# Side-chain changes in a nanobody against a Synechococcus ABM domain-containing protein

The target is an ABM domain-containing protein from an unclassified Synechococcus.

Target sequence: MQASSLNEQQILVIASMKIKFAEQERSDFYRVTNTLIQKTIMIENPIQYTCCENINDPTDFTWNETWPSKSALDKHFSSDHVQEWLRWVQPSLIEPIKAIFVETTKTTAL

Starting nanobody, numbered sequentially: QVQLQESGGGLVQAGGSLRLSCAASGSDISGKRAGWYRQAPGKQREFVAISLLGLEIYAGSVKGRFTISRDNAKNTVYLQMNSLEPEDTAVYYCNVYKDGEDYWGQGTQVTVSA

Predicted structure:
């Protein structure tokens, strides 16, 4: 049995958020969410951490995240800055956030 | 474990100003989400201003007239309210989110007379 517990699987996260901009202005969403992204990148150093707007549906945003381990993802999700942001966004959600989590075994970049 | 005490409310004529204070005790709230909400009689509590991720966000109805600020040394959050209108009449509540929990003060009454 190899003592290999130090090599954790990367976790990919794909999450869909649909947001109705009523009292929450779109410009505030962009500004606050970009600040969250920059803080996350600087402090937690994820492999990938982006939020993309669907050009076919301006209420639809997709998060694409790659984390070096489940432990790193769990720390991120439970962090105050993420939970504070989620609580701020929640009143504007059209539906609950939908997410999938993928454990990878091999990643090849082209 | 955070206790919040609002102060600074009162009666003021339209066009006047008030400064609300929210003193926190029991824990340091520096860098945590903090904000002000208000509730007028017969209405739901509504967002007024939040300090979140180092940014200040305001409800459209108060933008340009109200300013949220902090004094971390005093563990205190402020709301400067200028150009007050009768529609600003409400009980104002301080809110802090820390360690997965929301904390609320007991509120301070603001009454703006025509």
């Amino acid at each position: 049995m190899q003592a290999s517990s130090l090599n954790e699987q990367q976790i990919l996260v794909i999450a869909s958020m649909k947001i109705k901009f009523a009292e929450q202005e779109r410009s505030d969403f962009y500004r606050v969410t970009n600040t969250l992204i920059q803080k996350t990148i600087m402090i937690e150093n994820p492999i990938q951490y982006t939020c993309c707007e669907n050009i076919n549906d301006p209420t639809d945003f997709t998060w694409n995240e790659t984390w070096p381990s489940k432990s790193a993802l769990d720390k991120h999700f439970s962090s105050d800055h993420v939970q504070e942001w989620l609580r701020w966004v929640q009143p504007s959600l059209i539906e609950p956030i939908k997410a999938i989590f993928v454990e990878t075994t091999k990643t090849t970049a082209l | 474990q955070v206790q919040l005490q609002e102060s600074g409310g009162g009666l003021v004529q339209a066009g006047g100003s008030l400064r609300l204070s929210c003193a926190a005790s029991g824990s340091d709230i520096s860098g945590k989400r903090a904000g002000w909400y208000r509730q007028a009689p017969g209405k739901q509590r509504e967002f007024v201003a939040i300090s979140l991720l180092g940014l200040e966000i305001y409800a459209g109805s108060v933008k340009g007239r109200f300013t949220i600020s902090r004094d971390n040394a005093k563990n205190t959050v402020y709301l400067q309210m200028n150009s007050l209108e009768p529609e600003d009449t409400a009980v104002y509540y301080c809110n802090v989110y820390k360690d997965g929990e929301d904390y609320w003060g007991q509120g301070t009454q603001v009454t703006v007379s025509a």

All structures and binding outcomes are computational predictions, and none has been measured.

## Round 1

The binder changes are Leu52 to Ile, Leu55 to Phe and Tyr97 to Asn. On the target, Leu52 contacts Val32, Glu84 and Trp88; Leu55 contacts Arg31 and Val32; and Tyr97 contacts Gln83, Glu84 and Arg87. The variant ranks far below the starting design, which remains the baseline. No reliable pose emerges, and no single change can be blamed.

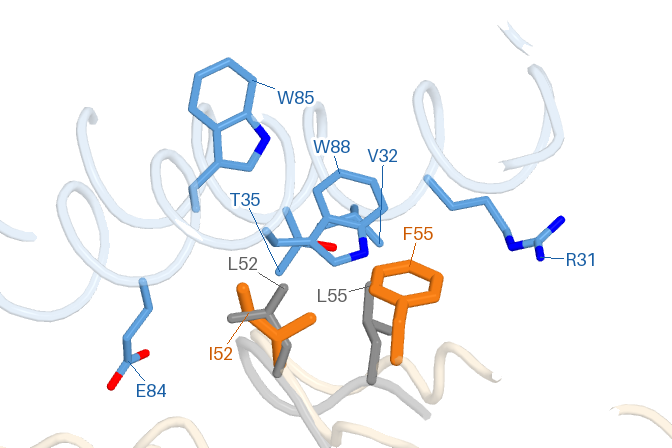
Leu52 to Ile and Leu55 to Phe near target Arg31, Val32 and Trp88, with old side chains gray, new ones orange and target residues blue. The close-ups each come from a single predicted structure, whose polar contacts are dashed; the discussion ignores those that don't recur across predictions.

## Round 2

Binder Leu55, in CDR2 against target Arg31 and Val32, changes to Glu. The modelled interface improves, and this becomes the baseline. Glu55 keeps both contacts, adding a salt bridge to Arg31 and a hydrogen bond to target Thr35. Its carboxylate probably satisfies polar partners that leucine cannot.

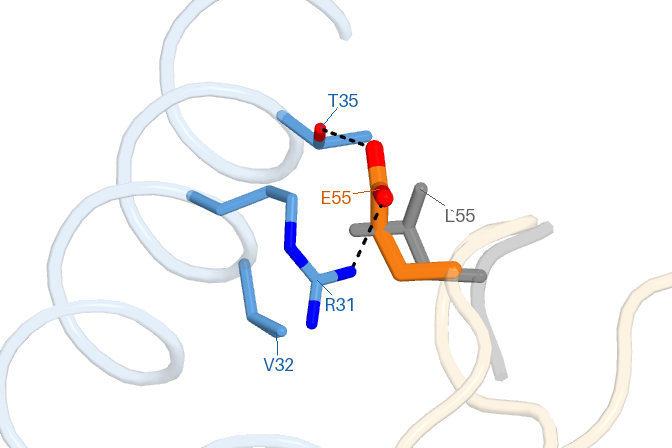
Leu55 to Glu with target Arg31, Val32 and Thr35.

## Round 3

The binder takes Lys32 to Asn, Glu55 to Phe and Tyr97 to Asn. Lys32 and Glu55 form salt bridges with target Asp80 and Arg31, respectively, while Tyr97 covers target Gln83, Glu84 and Arg87. The design ranks far lower and has no dependable pose. Removing two charge pairs and the tyrosine ring together may cost too much.

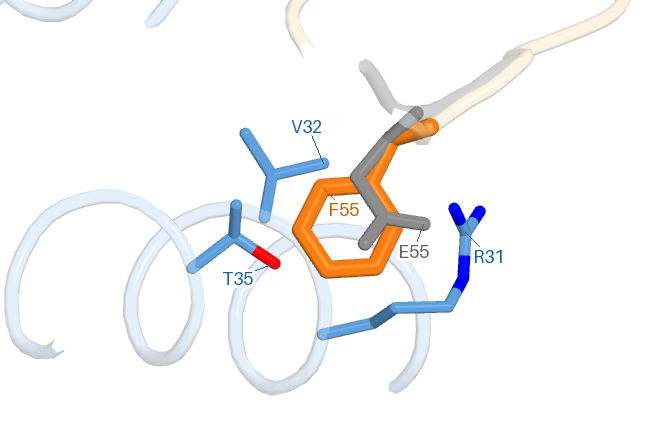
Glu55 to Phe, overlaid on the baseline pose, with target Arg31, Val32 and Thr35.

## Round 4

Binder Gly100, in CDR3 and grazing target Asp80, changes to Asp. The ranking is essentially unchanged, so Gly100 stays. Asp100 only brushes target Gln83, suggesting a peripheral position.

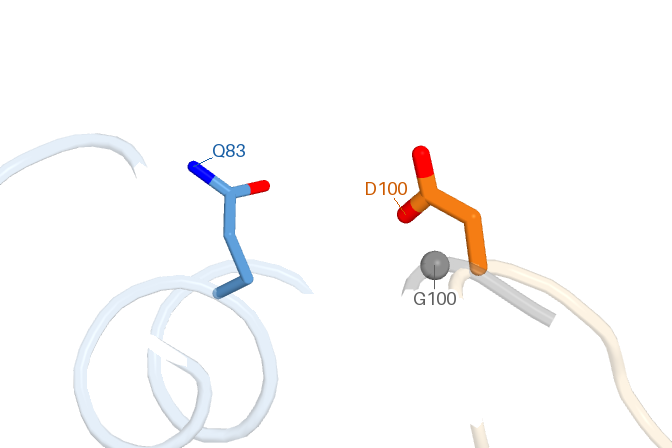
Gly100 to Asp with target Gln83.

## Round 5

Binder Ile57, in CDR2 against target Val32 and Trp88, changes to Met. The modelled interface deteriorates. Met57 keeps both partners and also reaches target Asp28, so contacts do not explain the loss; the stiffer, branched isoleucine may simply fit better.

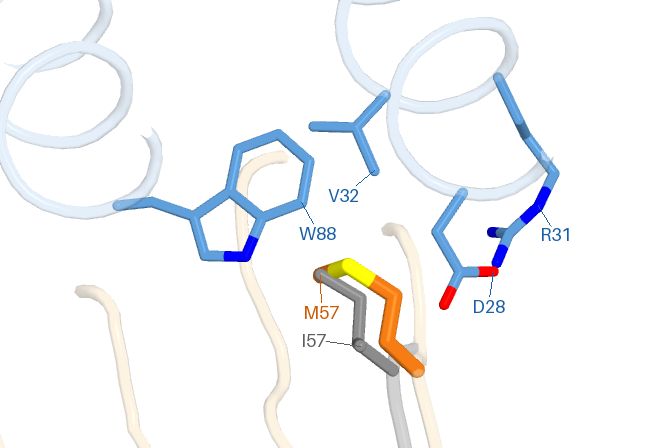
Ile57 to Met with target Asp28, Val32 and Trp88.

## Round 6

The binder changes are Leu53 to Met, Tyr97 to Phe and Asp102 to Asn. Leu53 nestles against target Leu36, His81 and Trp85, while Tyr97 lies on target Arg87 and Asp102 pairs with its charge. The result ranks far lower, without a credible pose. Altering a largely hydrophobic contact and two partners of Arg87 at once leaves the cause unresolved.

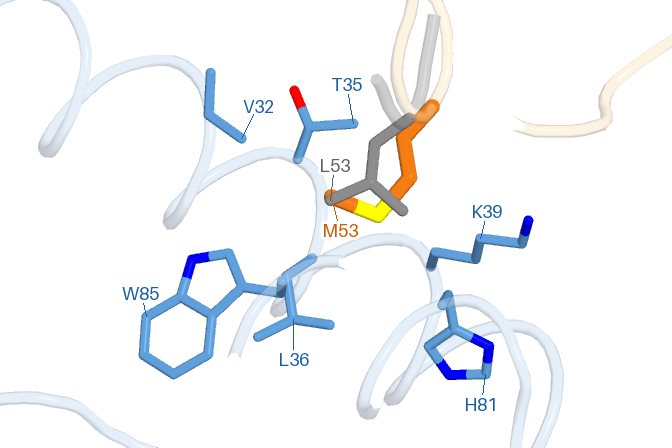
Leu53 to Met with target Leu36, His81 and Trp85.

## Round 7

Binder changes Glu55 to Leu, Ile57 to Met and Tyr97 to Phe affect contacts with target Arg31, Trp88 and Arg87, respectively. The modelled interface deteriorates sharply, and the binder cannot be placed reliably. Leu55 and Met57 are each unfavorable alone, which may contribute; the effect of Phe97 is not isolated.

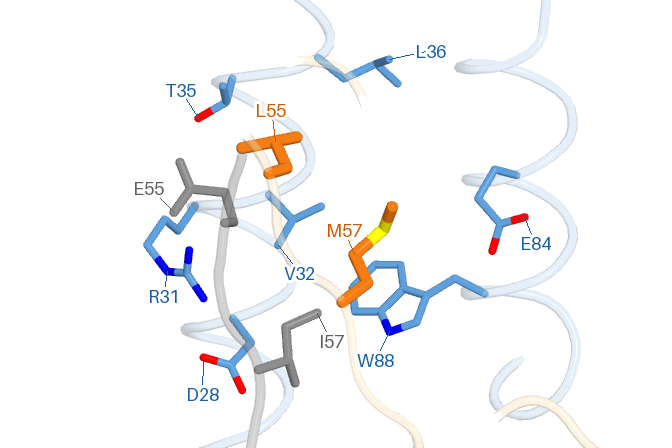
Glu55 to Leu and Ile57 to Met with target Arg31, Val32 and Trp88.

## Round 8

Binder Asp99, in CDR3 near the like charge of target Asp80, changes to Asn. The design ranks about level, and Asp99 is kept. Asn99 scarcely meets Asp80, and any repulsion it relieves appears minor.

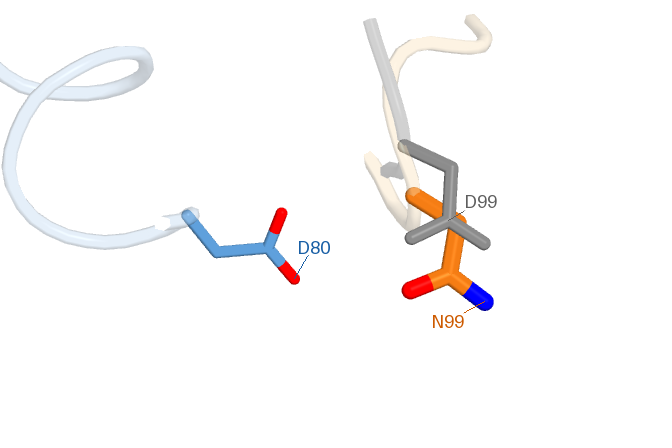
Asp99 to Asn with target Asp80.

## Round 9

The binder takes Arg33 to Ser, Glu55 to Leu and Ile57 to Met. The old residues contact target Glu84, Arg31 and Trp88, respectively. This combination ranks far lower. Ser33 only skims Glu84 and target Arg87, Leu55 lacks the salt bridge and hydrogen bond, and Met57 loses Trp88. These losses presumably outweigh new contacts from binder Leu53 to target Lys39 and binder Asn95 to Arg87.

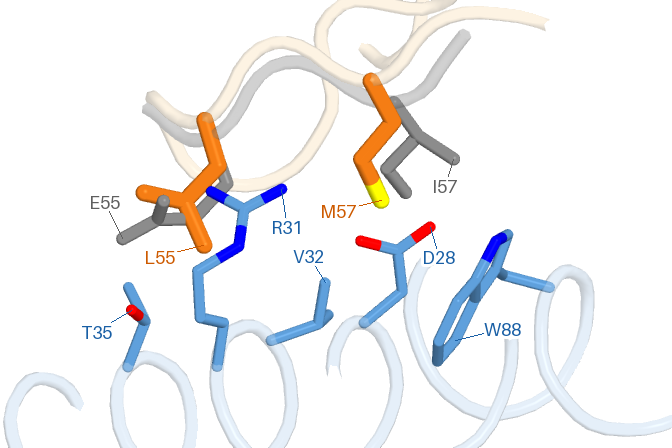
Glu55 to Leu and Ile57 to Met with target Asp28, Arg31, Val32 and Trp88.

## Round 10

Binder Asp102, the CDR3 salt-bridge partner of target Arg87, changes to Thr. The variant ranks lower. Neutral Thr102 hardly reaches Arg87, so the lost charge pair is the likely cause.

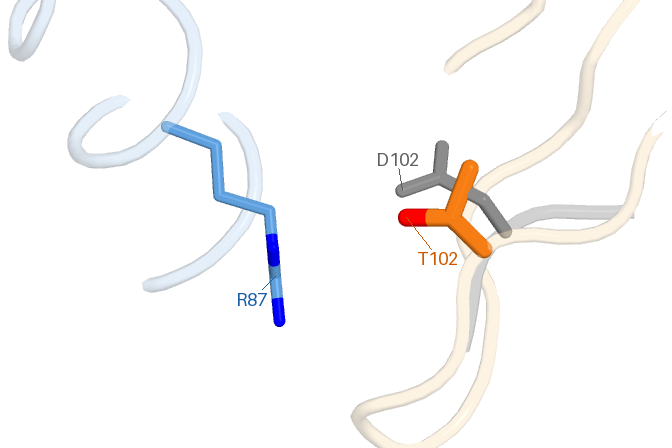
Asp102 to Thr with target Arg87.

## Round 11

Binder Ile57, resting on target Val32 and Trp88, changes to Lys. A steep deterioration of the modelled interface follows, with no trustworthy pose. A charge probably suits this nonpolar patch poorly, and lysine, like methionine, lacks isoleucine's branching.

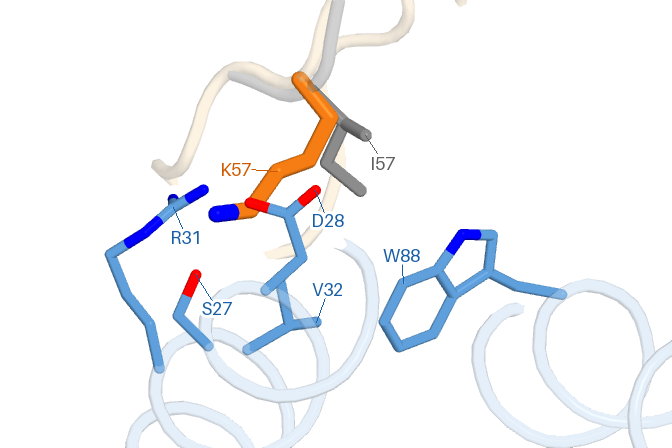
Ile57 to Lys, overlaid on the baseline pose, with target Asp28, Val32 and Trp88.

## Round 12

Binder Tyr97, lying across target Gln83, Glu84 and Arg87, changes to Trp. The ranking holds steady, and Tyr97 is retained. Trp97 touches the same residues, suggesting that either ring can cover this surface.

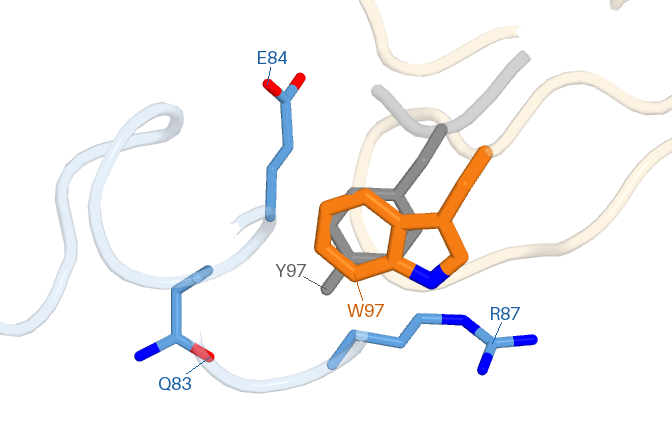
Tyr97 to Trp with target Gln83, Glu84 and Arg87.

## Round 13

Binder Asp99, close to target Asp80, changes to Glu. The modelled interface is no better or worse, and the baseline stands. Glu99 finds no lasting partner, again suggesting that this position contributes little.

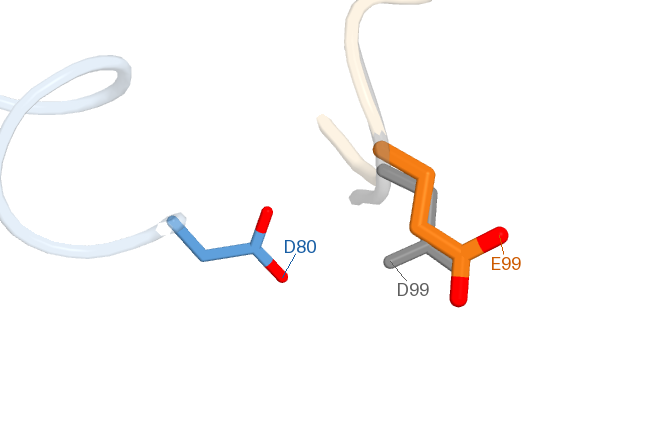
Asp99 to Glu with target Asp80.

## Round 14

Binder Arg33, in CDR1, changes to Met. The arginine lies against target Glu84, with a hydrogen bond involving the backbone. The variant ranks far higher and becomes the baseline. Met33 preserves these interactions and adds packing against target Arg87 and Trp88, although binder Leu53 loses target Trp85. The gain plausibly comes from this packing and from removing a positive charge that sits near Arg87 in the starting model.

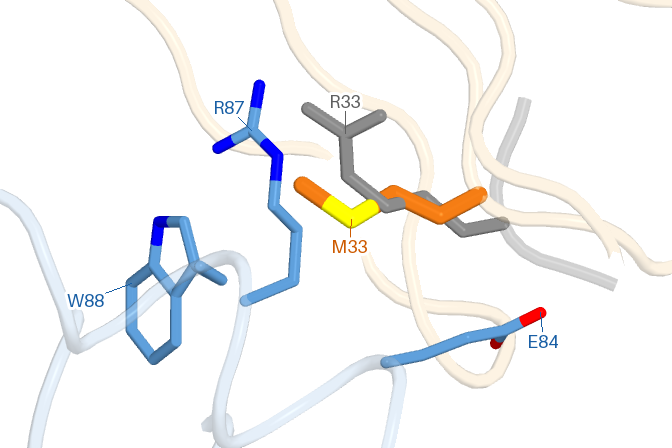
Arg33 to Met with target Glu84, Arg87 and Trp88.

## Round 15

The binder's CDR2 takes Ile50 to Leu, Leu52 to Val and Tyr58 to Gln. Ile50 grazes target Trp88, Leu52 contacts target Val32, Glu84 and Trp88, and Tyr58 grazes target Asp28. The modelled interface improves, and all three changes enter the baseline.

Leu50 and Gln58 make only marginal contact. Val52 gives up Glu84, while binder Leu53 gains packing and a backbone hydrogen bond there and recovers target Trp85; binder Ile57 loses Val32. The smaller valine may let the loop settle closer, but no change can be credited individually.

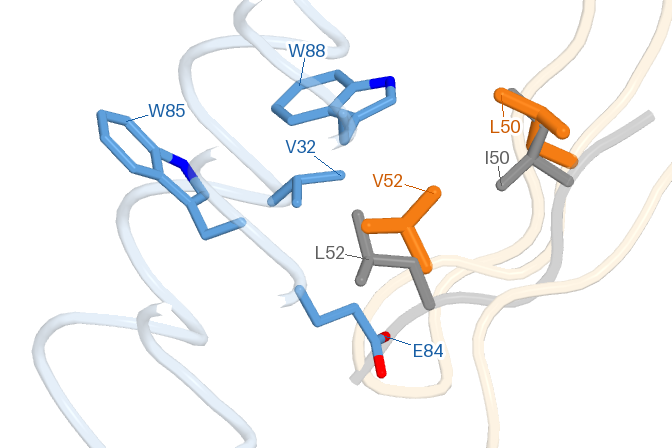
Leu52 to Val and Ile50 to Leu with target Val32, Glu84, Trp85 and Trp88.

## Round 16

Binder Tyr97, now against target Glu84 and Arg87, changes to Lys. The design ranks far lower. Lys97 retains only Arg87, and binder Phe47, Ala59 and Gly60 lose their contacts with target Glu23, although binder Ile57 regains target Val32. Replacing a ring with a positive charge beside arginine probably unsettles the pose.

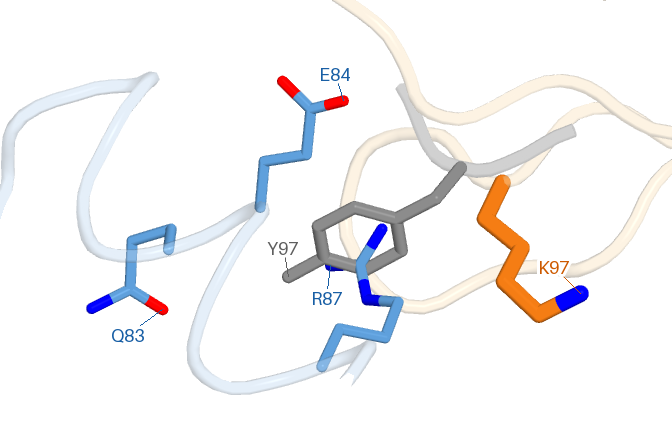
Tyr97 to Lys with target Gln83, Glu84 and Arg87.

## Round 17

Binder Glu56, whose backbone hydrogen-bonds to target Arg31, changes to Leu. The ranking barely moves, so Glu56 stays. Leu56 keeps the bond, as expected of a main-chain interaction.

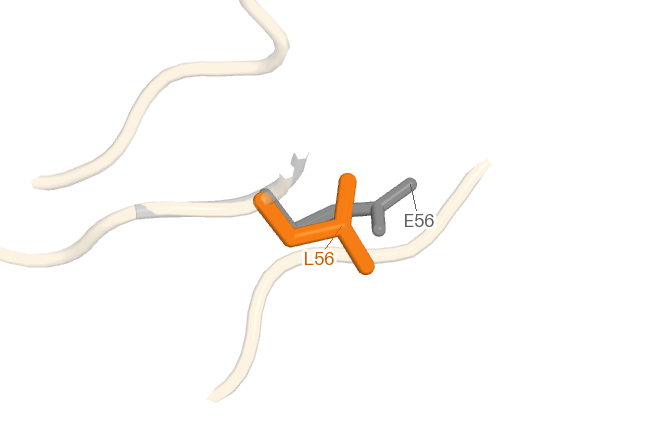
Glu56 to Leu, with no target residue near enough to be drawn.

## Round 18

Binder Val52, against target Val32 and Trp88, changes to Thr. The modelled interface deteriorates. Thr52 keeps Trp88 and hydrogen-bonds to target Glu84 but loses Val32. Binder Leu50 and Ile57 gain packing, while binder Leu53 loses packing on Glu84 and binder Phe47 and Ala59 on target Glu23. Since threonine and valine are similar in size, the added polarity is the likely drawback.

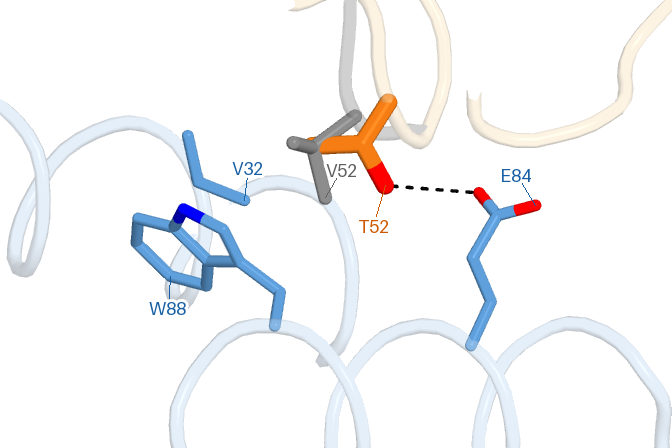
Val52 to Thr with target Val32, Glu84 and Trp88.

## Round 19

Binder Leu50, lightly touching target Trp88, changes to Tyr. The variant ranks lower. Tyr50 only brushes target Arg87, and binder Leu53 stops packing against target Glu84, so the bulky ring may displace the loop.

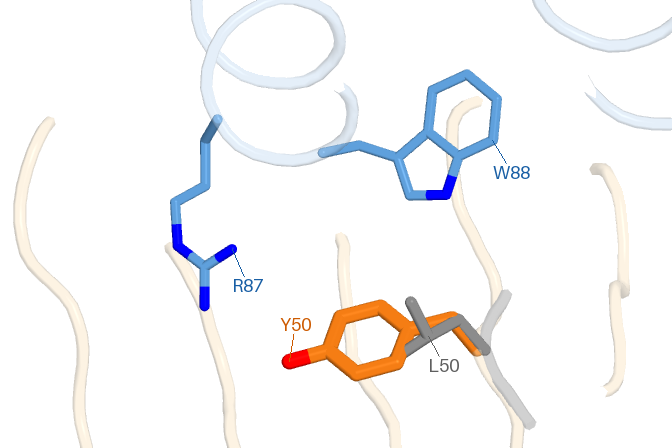
Leu50 to Tyr with target Arg87 and Trp88.

## Final design and target preferences

The best design comes from round 15 and ranks far above the start, with a confidently predicted interface. It carries Arg33 to Met, Ile50 to Leu, Leu52 to Val, Leu55 to Glu and Tyr58 to Gln.

Final sequence: QVQLQESGGGLVQAGGSLRLSCAASGSDISGKMAGWYRQAPGKQREFVALSVLGEEIQAGSVKGRFTISRDNAKNTVYLQMNSLEPEDTAVYYCNVYKDGEDYWGQGTQVTVSA

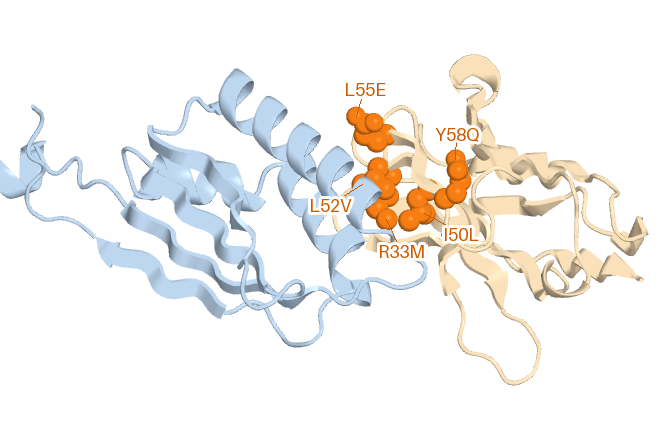
The final complex, with the target pale blue, the binder pale orange and side chains that differ from the start as orange spheres.

The predictions favor nonpolar side chains against the target's helices: binder Met33 on Glu84, Arg87 and Trp88, Val52 on Val32 and Trp88, and branched Ile57 on Trp88. They favor acids opposite the target's arginines, with binder Glu55 at Arg31 and Asp102 at Arg87, and tyrosine or tryptophan at binder position 97. Binder Leu53 against target Leu36, His81 and Trp85, the salt bridge from binder Lys32 to target Asp80, and framework contacts with target Glu23 to Glu25 also support the modelled interface, but are not tested individually.

Binder positions 56, 99 and 100 tolerate the changes tried. The predictions disfavor positive charge at binder positions 33, 57 and 97, methionine at 57, a polar group at 52, a bulky ring at 50, and loss of the acid at 55 or 102.